Student: This site on the Enterococcus penicillinase repressor is mostly beta strand, with greasy side chains lying among polar groups. How does a nanobody cover the former while satisfying the latter?

The target is: MKFTKKEQEVLEVFWQANRPLCVRDILDINPKLNKNTVPVVVKKLSDRGCLAVESIQKVAKTFAQYYIPTITKEEYVTQQFTKKNFQHLFANFVKKEDNVEELKQLAQLINERMNQLEE

The starting nanobody is: EVQLVESGGGLVKPGGSLRLSCAASGFTSGIYYQAWFRQAPGKEREFVSAIDRGGKPNYVDSVKGRFTISRDNAKNSLYLQMNSLRAEDTAVYYCAAALRRDGVEFTFDYWGQGTLVTVSS

Predicted structure:
């Protein structure tokens, strides 16, 4: 799943705040974001299912949609790696790791997963 | 003339179910948002559930999995199926509509008179 630079900037506000936000909150937290762009980005992310409306709350004289992200930062970062690129990075990490106990722990995680799949 | 008329409220025991209806009439343009709100005695009116023009539902966490919002466009009717009712669900339930969104903030300009739901032994 790919996000534009503006979409990433908006999502980062959500990931750091770790609470439901409306557009006004996003602009208050990161005032460098463009007030005319943020509403469009939020709608786009919501239409794609990357933000979900958690509630509608009164804000002064109006109502606002409060959103939560449906994807975590960890999920986003993980999705940026292809299987091939991750395997190469992992292979290089293993080649450079001199601590045998770290290698044993990695091997055990792999074995545990292999055993789960054979059940 | 624009009207929203709720029905289906009543007295129900804990664990019971009710289905609220809201008939909409007199709207000359499309409705952007249709919603249910509730107001318990001594509390502020709070959001319960909403459905947008595309039919995407949203719920407050306290009713998720127990309440289902739906709409019948042919009948211009909005519904709230309330299951596994609890004493804390006791409130006057209001149907509301918003015809437009100016930016990302909007007003619900149309409200029904409310229907009372009482959950008691």
């Amino acid at each position: 799943m790919k996000f534009t630079k503006k979409e990433q900037e908006v999502l980062e506000v959500f990931w750091q705040a770790n609470r439901p936000l409306c557009v006004r909150d996003i602009l208050d937290i990161n005032p460098k974001l463009n007030k005319n762009t943020v509403p469009v980005v939020v709608k786009k992310l919501s239409d794609r299912g990357c933000l979900a409306v958690e509630s509608i709350q009164k804000v002064a004289k109006t109502f606002a949609q409060y959103y939560i992200p449906t994807i975590t930062k960890e999920e986003y970062v993980t999705q940026q790696f292809t299987k091939k690129n991750f395997q190469h990075l992992f292979a290089n990490f293993v080649k450079k790791e001199d601590n045998v106990e770290e290698l044993k722990q990695l091997a055990q995680l792999i074995n545990e997963r292999m055993n789960q799949l054979e059940e | 003339e624009v009207q929203l008329v709720e029905s289906g409220g009543g007295l129900v025991k804990p664990g019971g179910s009710l289905r609220l209806s809201c008939a909409a009439s007199g709207f000359t343009s499309g409705i952007y948002y249709q919603a249910w709100f509730r107001q318990a005695p001594g509390k502020e009116r709070e959001f319960v559930s909403a459905i947008d023009r595309g039919g995407k539902p949203n719920y407050v966490d306290s009713v998720k999995g127990r309440f289902t919002i739906s709409r019948d466009n042919a009948k211009n009717s909005l519904y709230l199926q309330m299951n596994s009712l609890r004493a804390e669900d006791t409130a006057v339930y209001y149907c509301a509509a918003a015809l437009r969104r100016d930016g990302v903030e909007f007003t619900f300009d149309y409200w029904g008179q409310g229907t009372l739901v009482t959950v008691s032994s």

Tutor: Initially, binder F37, F47, F106 and F108 gather around target I56 and F63, while binder Y33 and E105 supply polar contacts. Numbering runs sequentially along each chain, without an antibody scheme. Every structure and effect here comes from computational prediction rather than measurement.

Student: What happens with F to L at position 106, in CDR3?

Tutor: It is predicted to diminish binding greatly. Binder F106 rests against target I56 and F63 and forms a backbone hydrogen bond with the latter. With leucine, no reliable binding arrangement emerges, suggesting that a smaller hydrophobe cannot replace the ring.

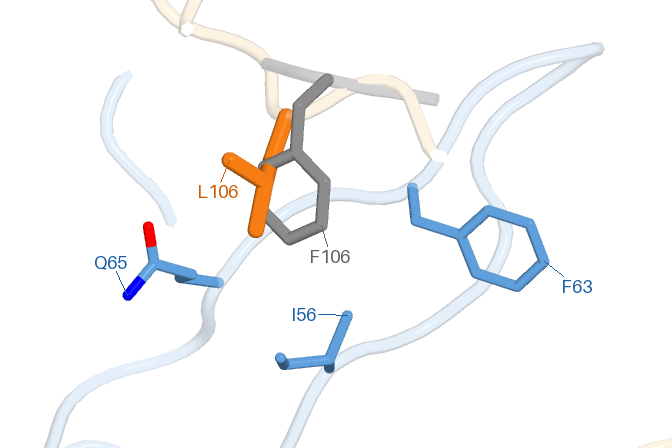
F to L at position 106, with the old side chain gray, the new one orange, and target I56, F63 and Q65 blue. Each close-up shows one of several predicted models, with close polar atoms joined by dashes; the text follows the consensus of the predictions, so the two can differ.

Student: What about Y to Q at position 33, K to S at 56 and E to Q at 105?

Tutor: A large predicted loss. Binder Y33 originally touches target I56 and hydrogen-bonds to target Q65, while binder E105 makes a salt bridge with target R24 and a hydrogen bond with target T62. Binder K56 only grazes the surface. The new design cannot be placed confidently, and no single substitution can be blamed.

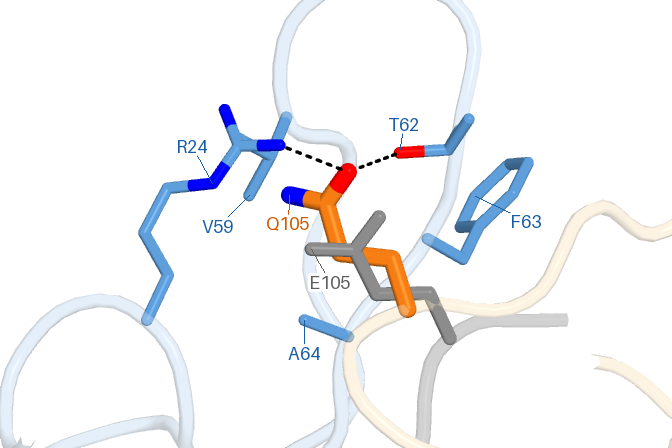
E to Q at position 105, near target R24, T62 and F63.

Student: And N to F at position 58 with V to G at 104?

Tutor: This design is predicted to bind much more tightly and becomes the current lead. In CDR2, N58 hardly reaches target V53, whereas F58 lies along target V53, E54 and S55. Binder G104 gives up valine's packing against target V23 and P39. The ring may cover the strand better while glycine lets CDR3 settle, but their contributions are not separated.

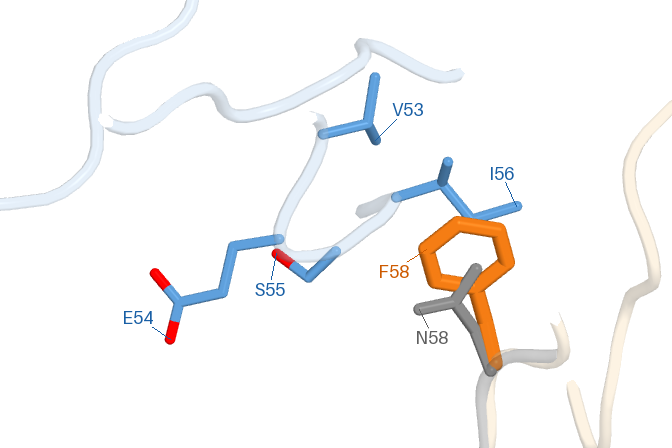
N to F at position 58 beside target V53, E54 and S55, with the old binder overlaid on the new pose.

Student: How does F to Y at position 108 fare?

Tutor: It is predicted to be deleterious. Either ring meets target F63, but framework F47 loses its contacts with target I56 and F63, although binder F58 picks up the former. The added hydroxyl may unsettle this hydrophobic cluster.

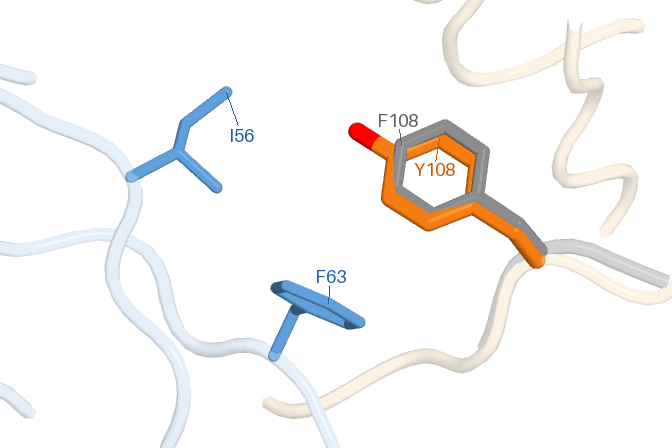
F to Y at position 108, with target I56 and F63.

Student: What does F to E at position 106 do?

Tutor: It brings a large predicted loss, leaving no dependable pose. A carboxylate replaces the ring against target I56 and F63, and burying charge there is probably costly.

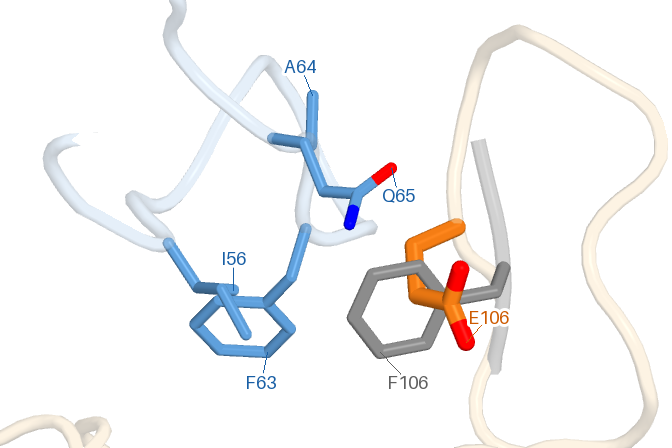
F to E at position 106, near target I56, F63 and Q65.

Student: And R to S at position 101?

Tutor: That is predicted to be neutral, so the lead keeps arginine. Serine drops this CDR3 residue's hydrogen bond to target Y67 and makes no lasting contact, suggesting that the bond adds little.

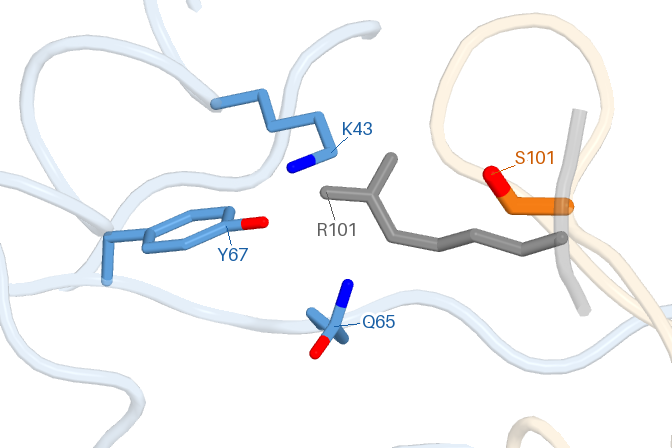
R to S at position 101, with target K43, Q65 and Y67.

Student: What about Q to L at position 34, in CDR1?

Tutor: It is predicted to boost binding and is carried forward. Neither residue steadily touches the target. Elsewhere, binder R101 gains a hydrogen bond to target S46 and a salt bridge to target D47, while target Q65 trades a hydrogen bond with binder Y32 for one with the backbone of binder D102. Leucine may act indirectly, by changing how the loops sit.

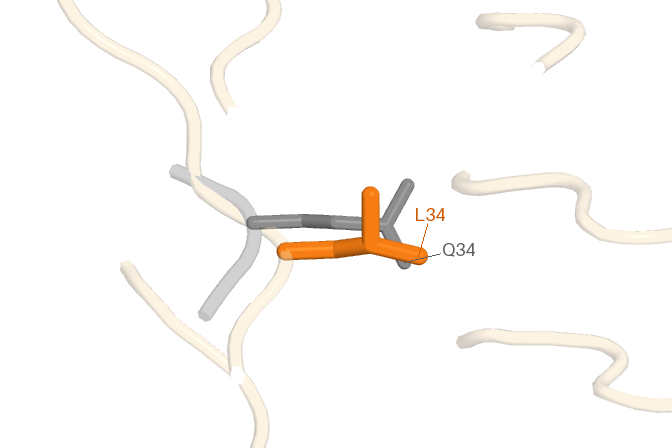
Q to L at position 34, with no target residue close enough to draw.

Student: Take K to H at position 56, R to V at 101 and G to N at 103 together.

Tutor: They give a predicted gain, and all enter the current lead. Binder H56 loses lysine's hydrogen bond to the backbone of target V53. Binder V101 exchanges arginine's polar network for packing against target Q65, and binder N103 meets target P39. Binder G104 now pairs backbone to backbone with target Q65 as binder D102 lets go. A better seated loop may outweigh the lost bonds.

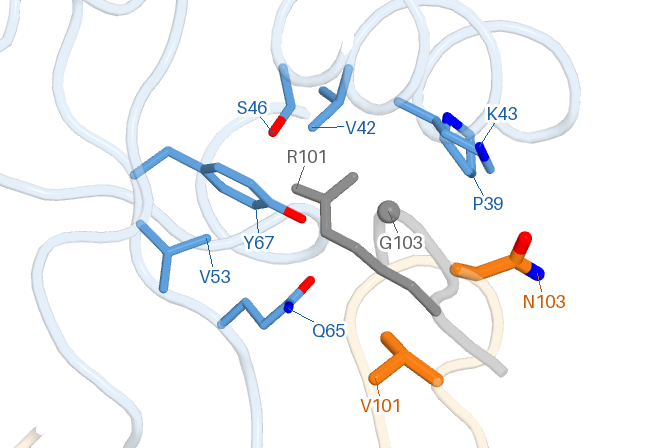
R to V at position 101 and G to N at 103, near target P39, Q65 and Y67.

Student: What if only N to G at position 103 follows?

Tutor: Predicted binding is essentially unchanged, and the lead retains N103. Glycine merely brushes target V23 and P39, so asparagine's packing seems dispensable. The preceding gain more likely involves binder position 56 or 101.

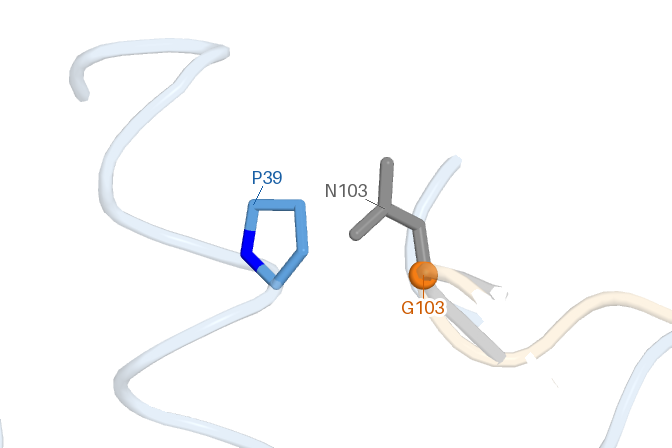
N to G at position 103, beside target P39.

Student: How about Y to Q at position 32, F to K at 106 and F to V at 108?

Tutor: The design is predicted to bind far more weakly, with no trustworthy placement. Binder Y32 only skims target Q65, but both phenylalanines press against target F63. Losing those rings is the likelier cause, consistent with the other substitutions at 106.

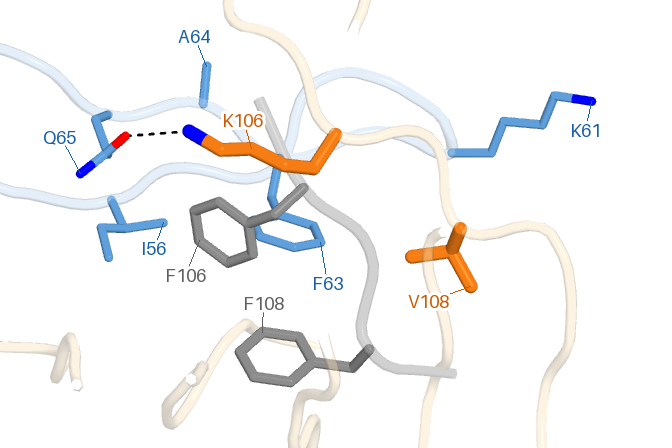
F to K at position 106 and F to V at 108, near target I56, K61 and F63.

Student: And V to M at position 101 with G to D at 104?

Tutor: The pair is predicted to diminish binding. Methionine keeps valine's contact with target Q65. Aspartate touches target V23 and hydrogen-bonds to target Q65 and Y67, but glycine's backbone pairing disappears. The extra contacts may not repay that loss and the cost of stripping water from a charge.

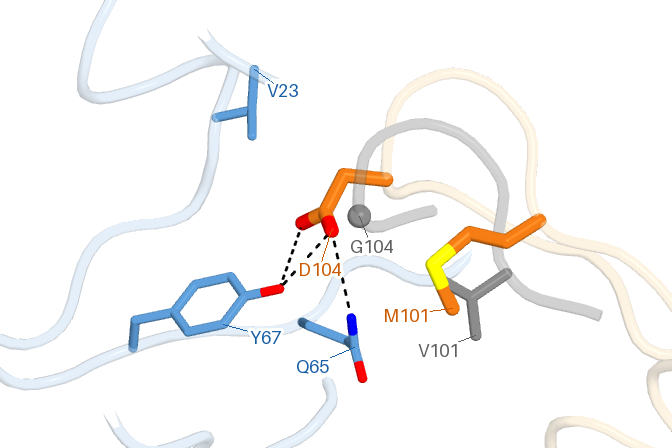
G to D at position 104 and V to M at 101, with target V23, Q65 and Y67.

Student: What follows from Y to F at position 33, A to S at 50 and F to Y at 108?

Tutor: A large predicted loss. Binder F33 still meets target I56 but lacks the hydroxyl that bonds to target Q65. Binder position 50 remains marginal. Binder Y108 stays against target F63, while binder F47 again leaves target I56. The missing hydrogen bond may compound the penalty seen with Y108 alone.

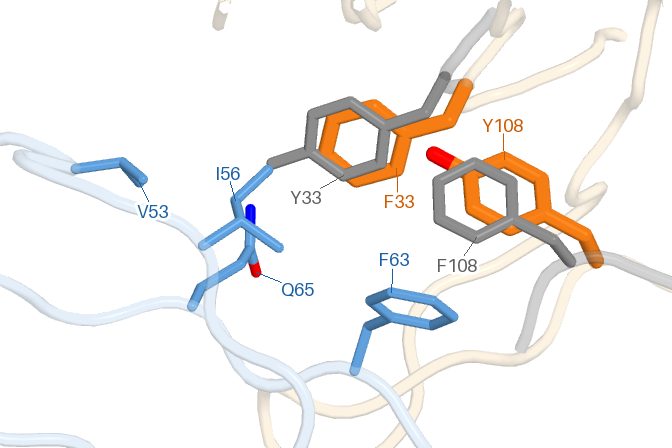
Y to F at position 33 and F to Y at 108, near target I56, F63 and Q65.

Student: Consider F to K at position 58, V to N at 101 and G to N at 104.

Tutor: Together they are predicted to be strongly deleterious. They remove the ring lying along target V53 to S55, the valine against target Q65 and the glycine paired with it. The resulting complex is too uncertain to show which matters most.

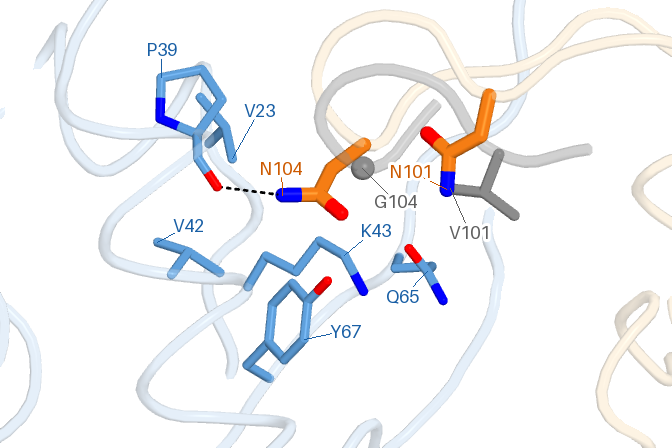
G to N at position 104 and V to N at 101, near target V23, P39 and Q65.

Student: What about E to N at position 105?

Tutor: It is predicted to be neutral, and glutamate stays. Both hydrogen-bond to target T62, and asparagine swaps packing against target A64 for a bond to the backbone of target F63. Negative charge appears unnecessary here.

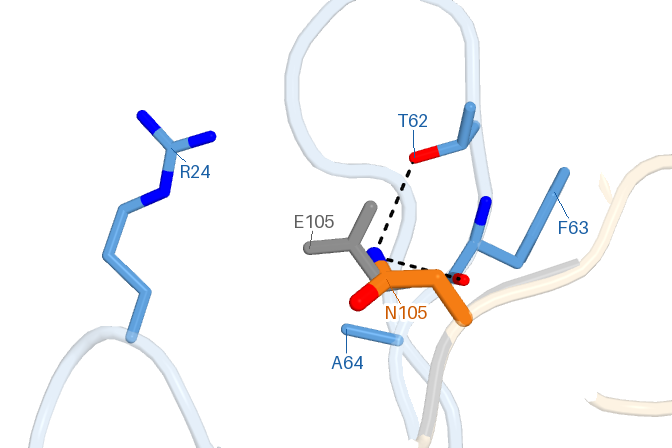
E to N at position 105, with target R24, T62, F63 and A64.

Student: And G to V at position 104 with F to M at 108?

Tutor: This design is predicted to bind much more weakly. Valine touches target P39 but loses the backbone bond to target Q65, while methionine contacts target I56 and F63. Binder T107 leaves target T62, and binder D61 approaches the like-charged target E54. These shifts suggest a displaced CDR3, though either substitution could be responsible.

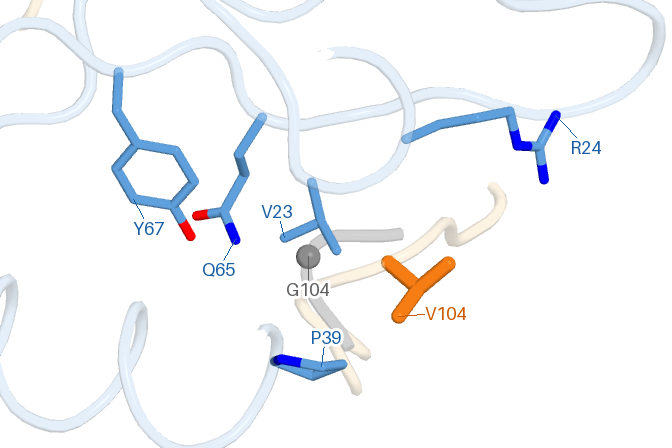
G to V at position 104, near target V23, P39 and Q65.

Student: What does T to I at position 28 do?

Tutor: It leaves predicted binding about the same and is not kept. Neither CDR1 residue holds a target contact. Binder F47 gains packing with target F63, and binder F58 with target I56, without evident benefit.

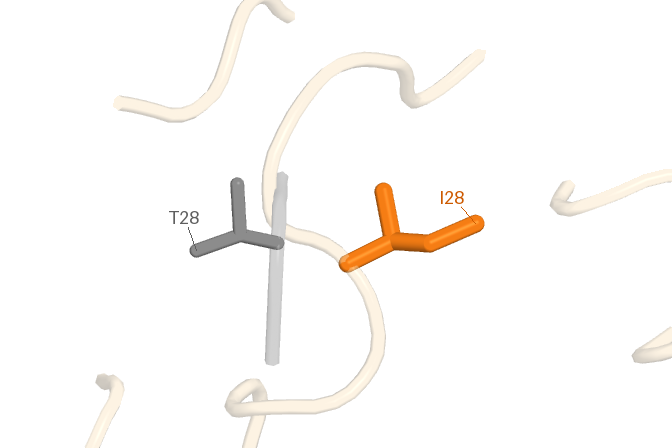
T to I at position 28, with the old binder overlaid on the new pose and no target residue nearby.

Student: Which design is best overall?

Tutor: The one combining L34, H56, F58, V101, N103 and G104. It has a confidently modelled interface and is predicted to bind far more tightly than the start.

Its sequence is: EVQLVESGGGLVKPGGSLRLSCAASGFTSGIYYLAWFRQAPGKEREFVSAIDRGGHPFYVDSVKGRFTISRDNAKNSLYLQMNSLRAEDTAVYYCAAALRVDNGEFTFDYWGQGTLVTVSS

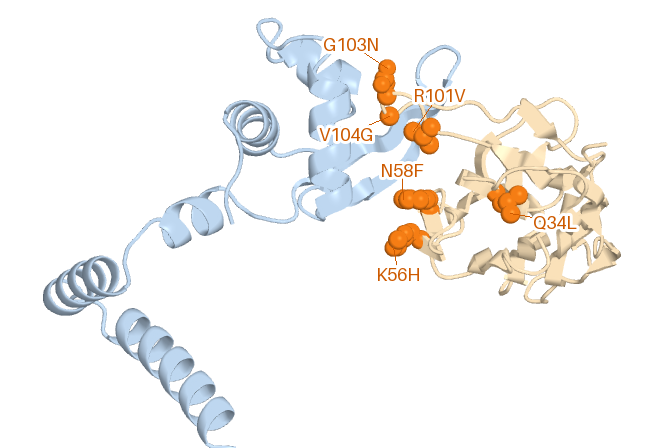
The whole final complex, with the target pale blue, the binder pale orange and side chains differing from the start as orange spheres.

Student: So what does this target want from a binder?

Tutor: The predictions favor an aromatic cluster around target I56 and F63, built from binder F106 and F108 with framework F37 and F47. They also favor L34 behind the interface. On evidence from combined substitutions, they prefer a ring at binder 58 along the target strand, tyrosine at 33 to hydrogen-bond with target Q65, and glycine at 104 for backbone pairing. Valine suits binder 101, either glutamate or asparagine at 105 serves target T62, and binder 28 and 103 appear tolerant. They argue against leucine or charge at binder 106, a hydroxyl at 108 and, less certainly, a side chain at 104, even when it adds contacts.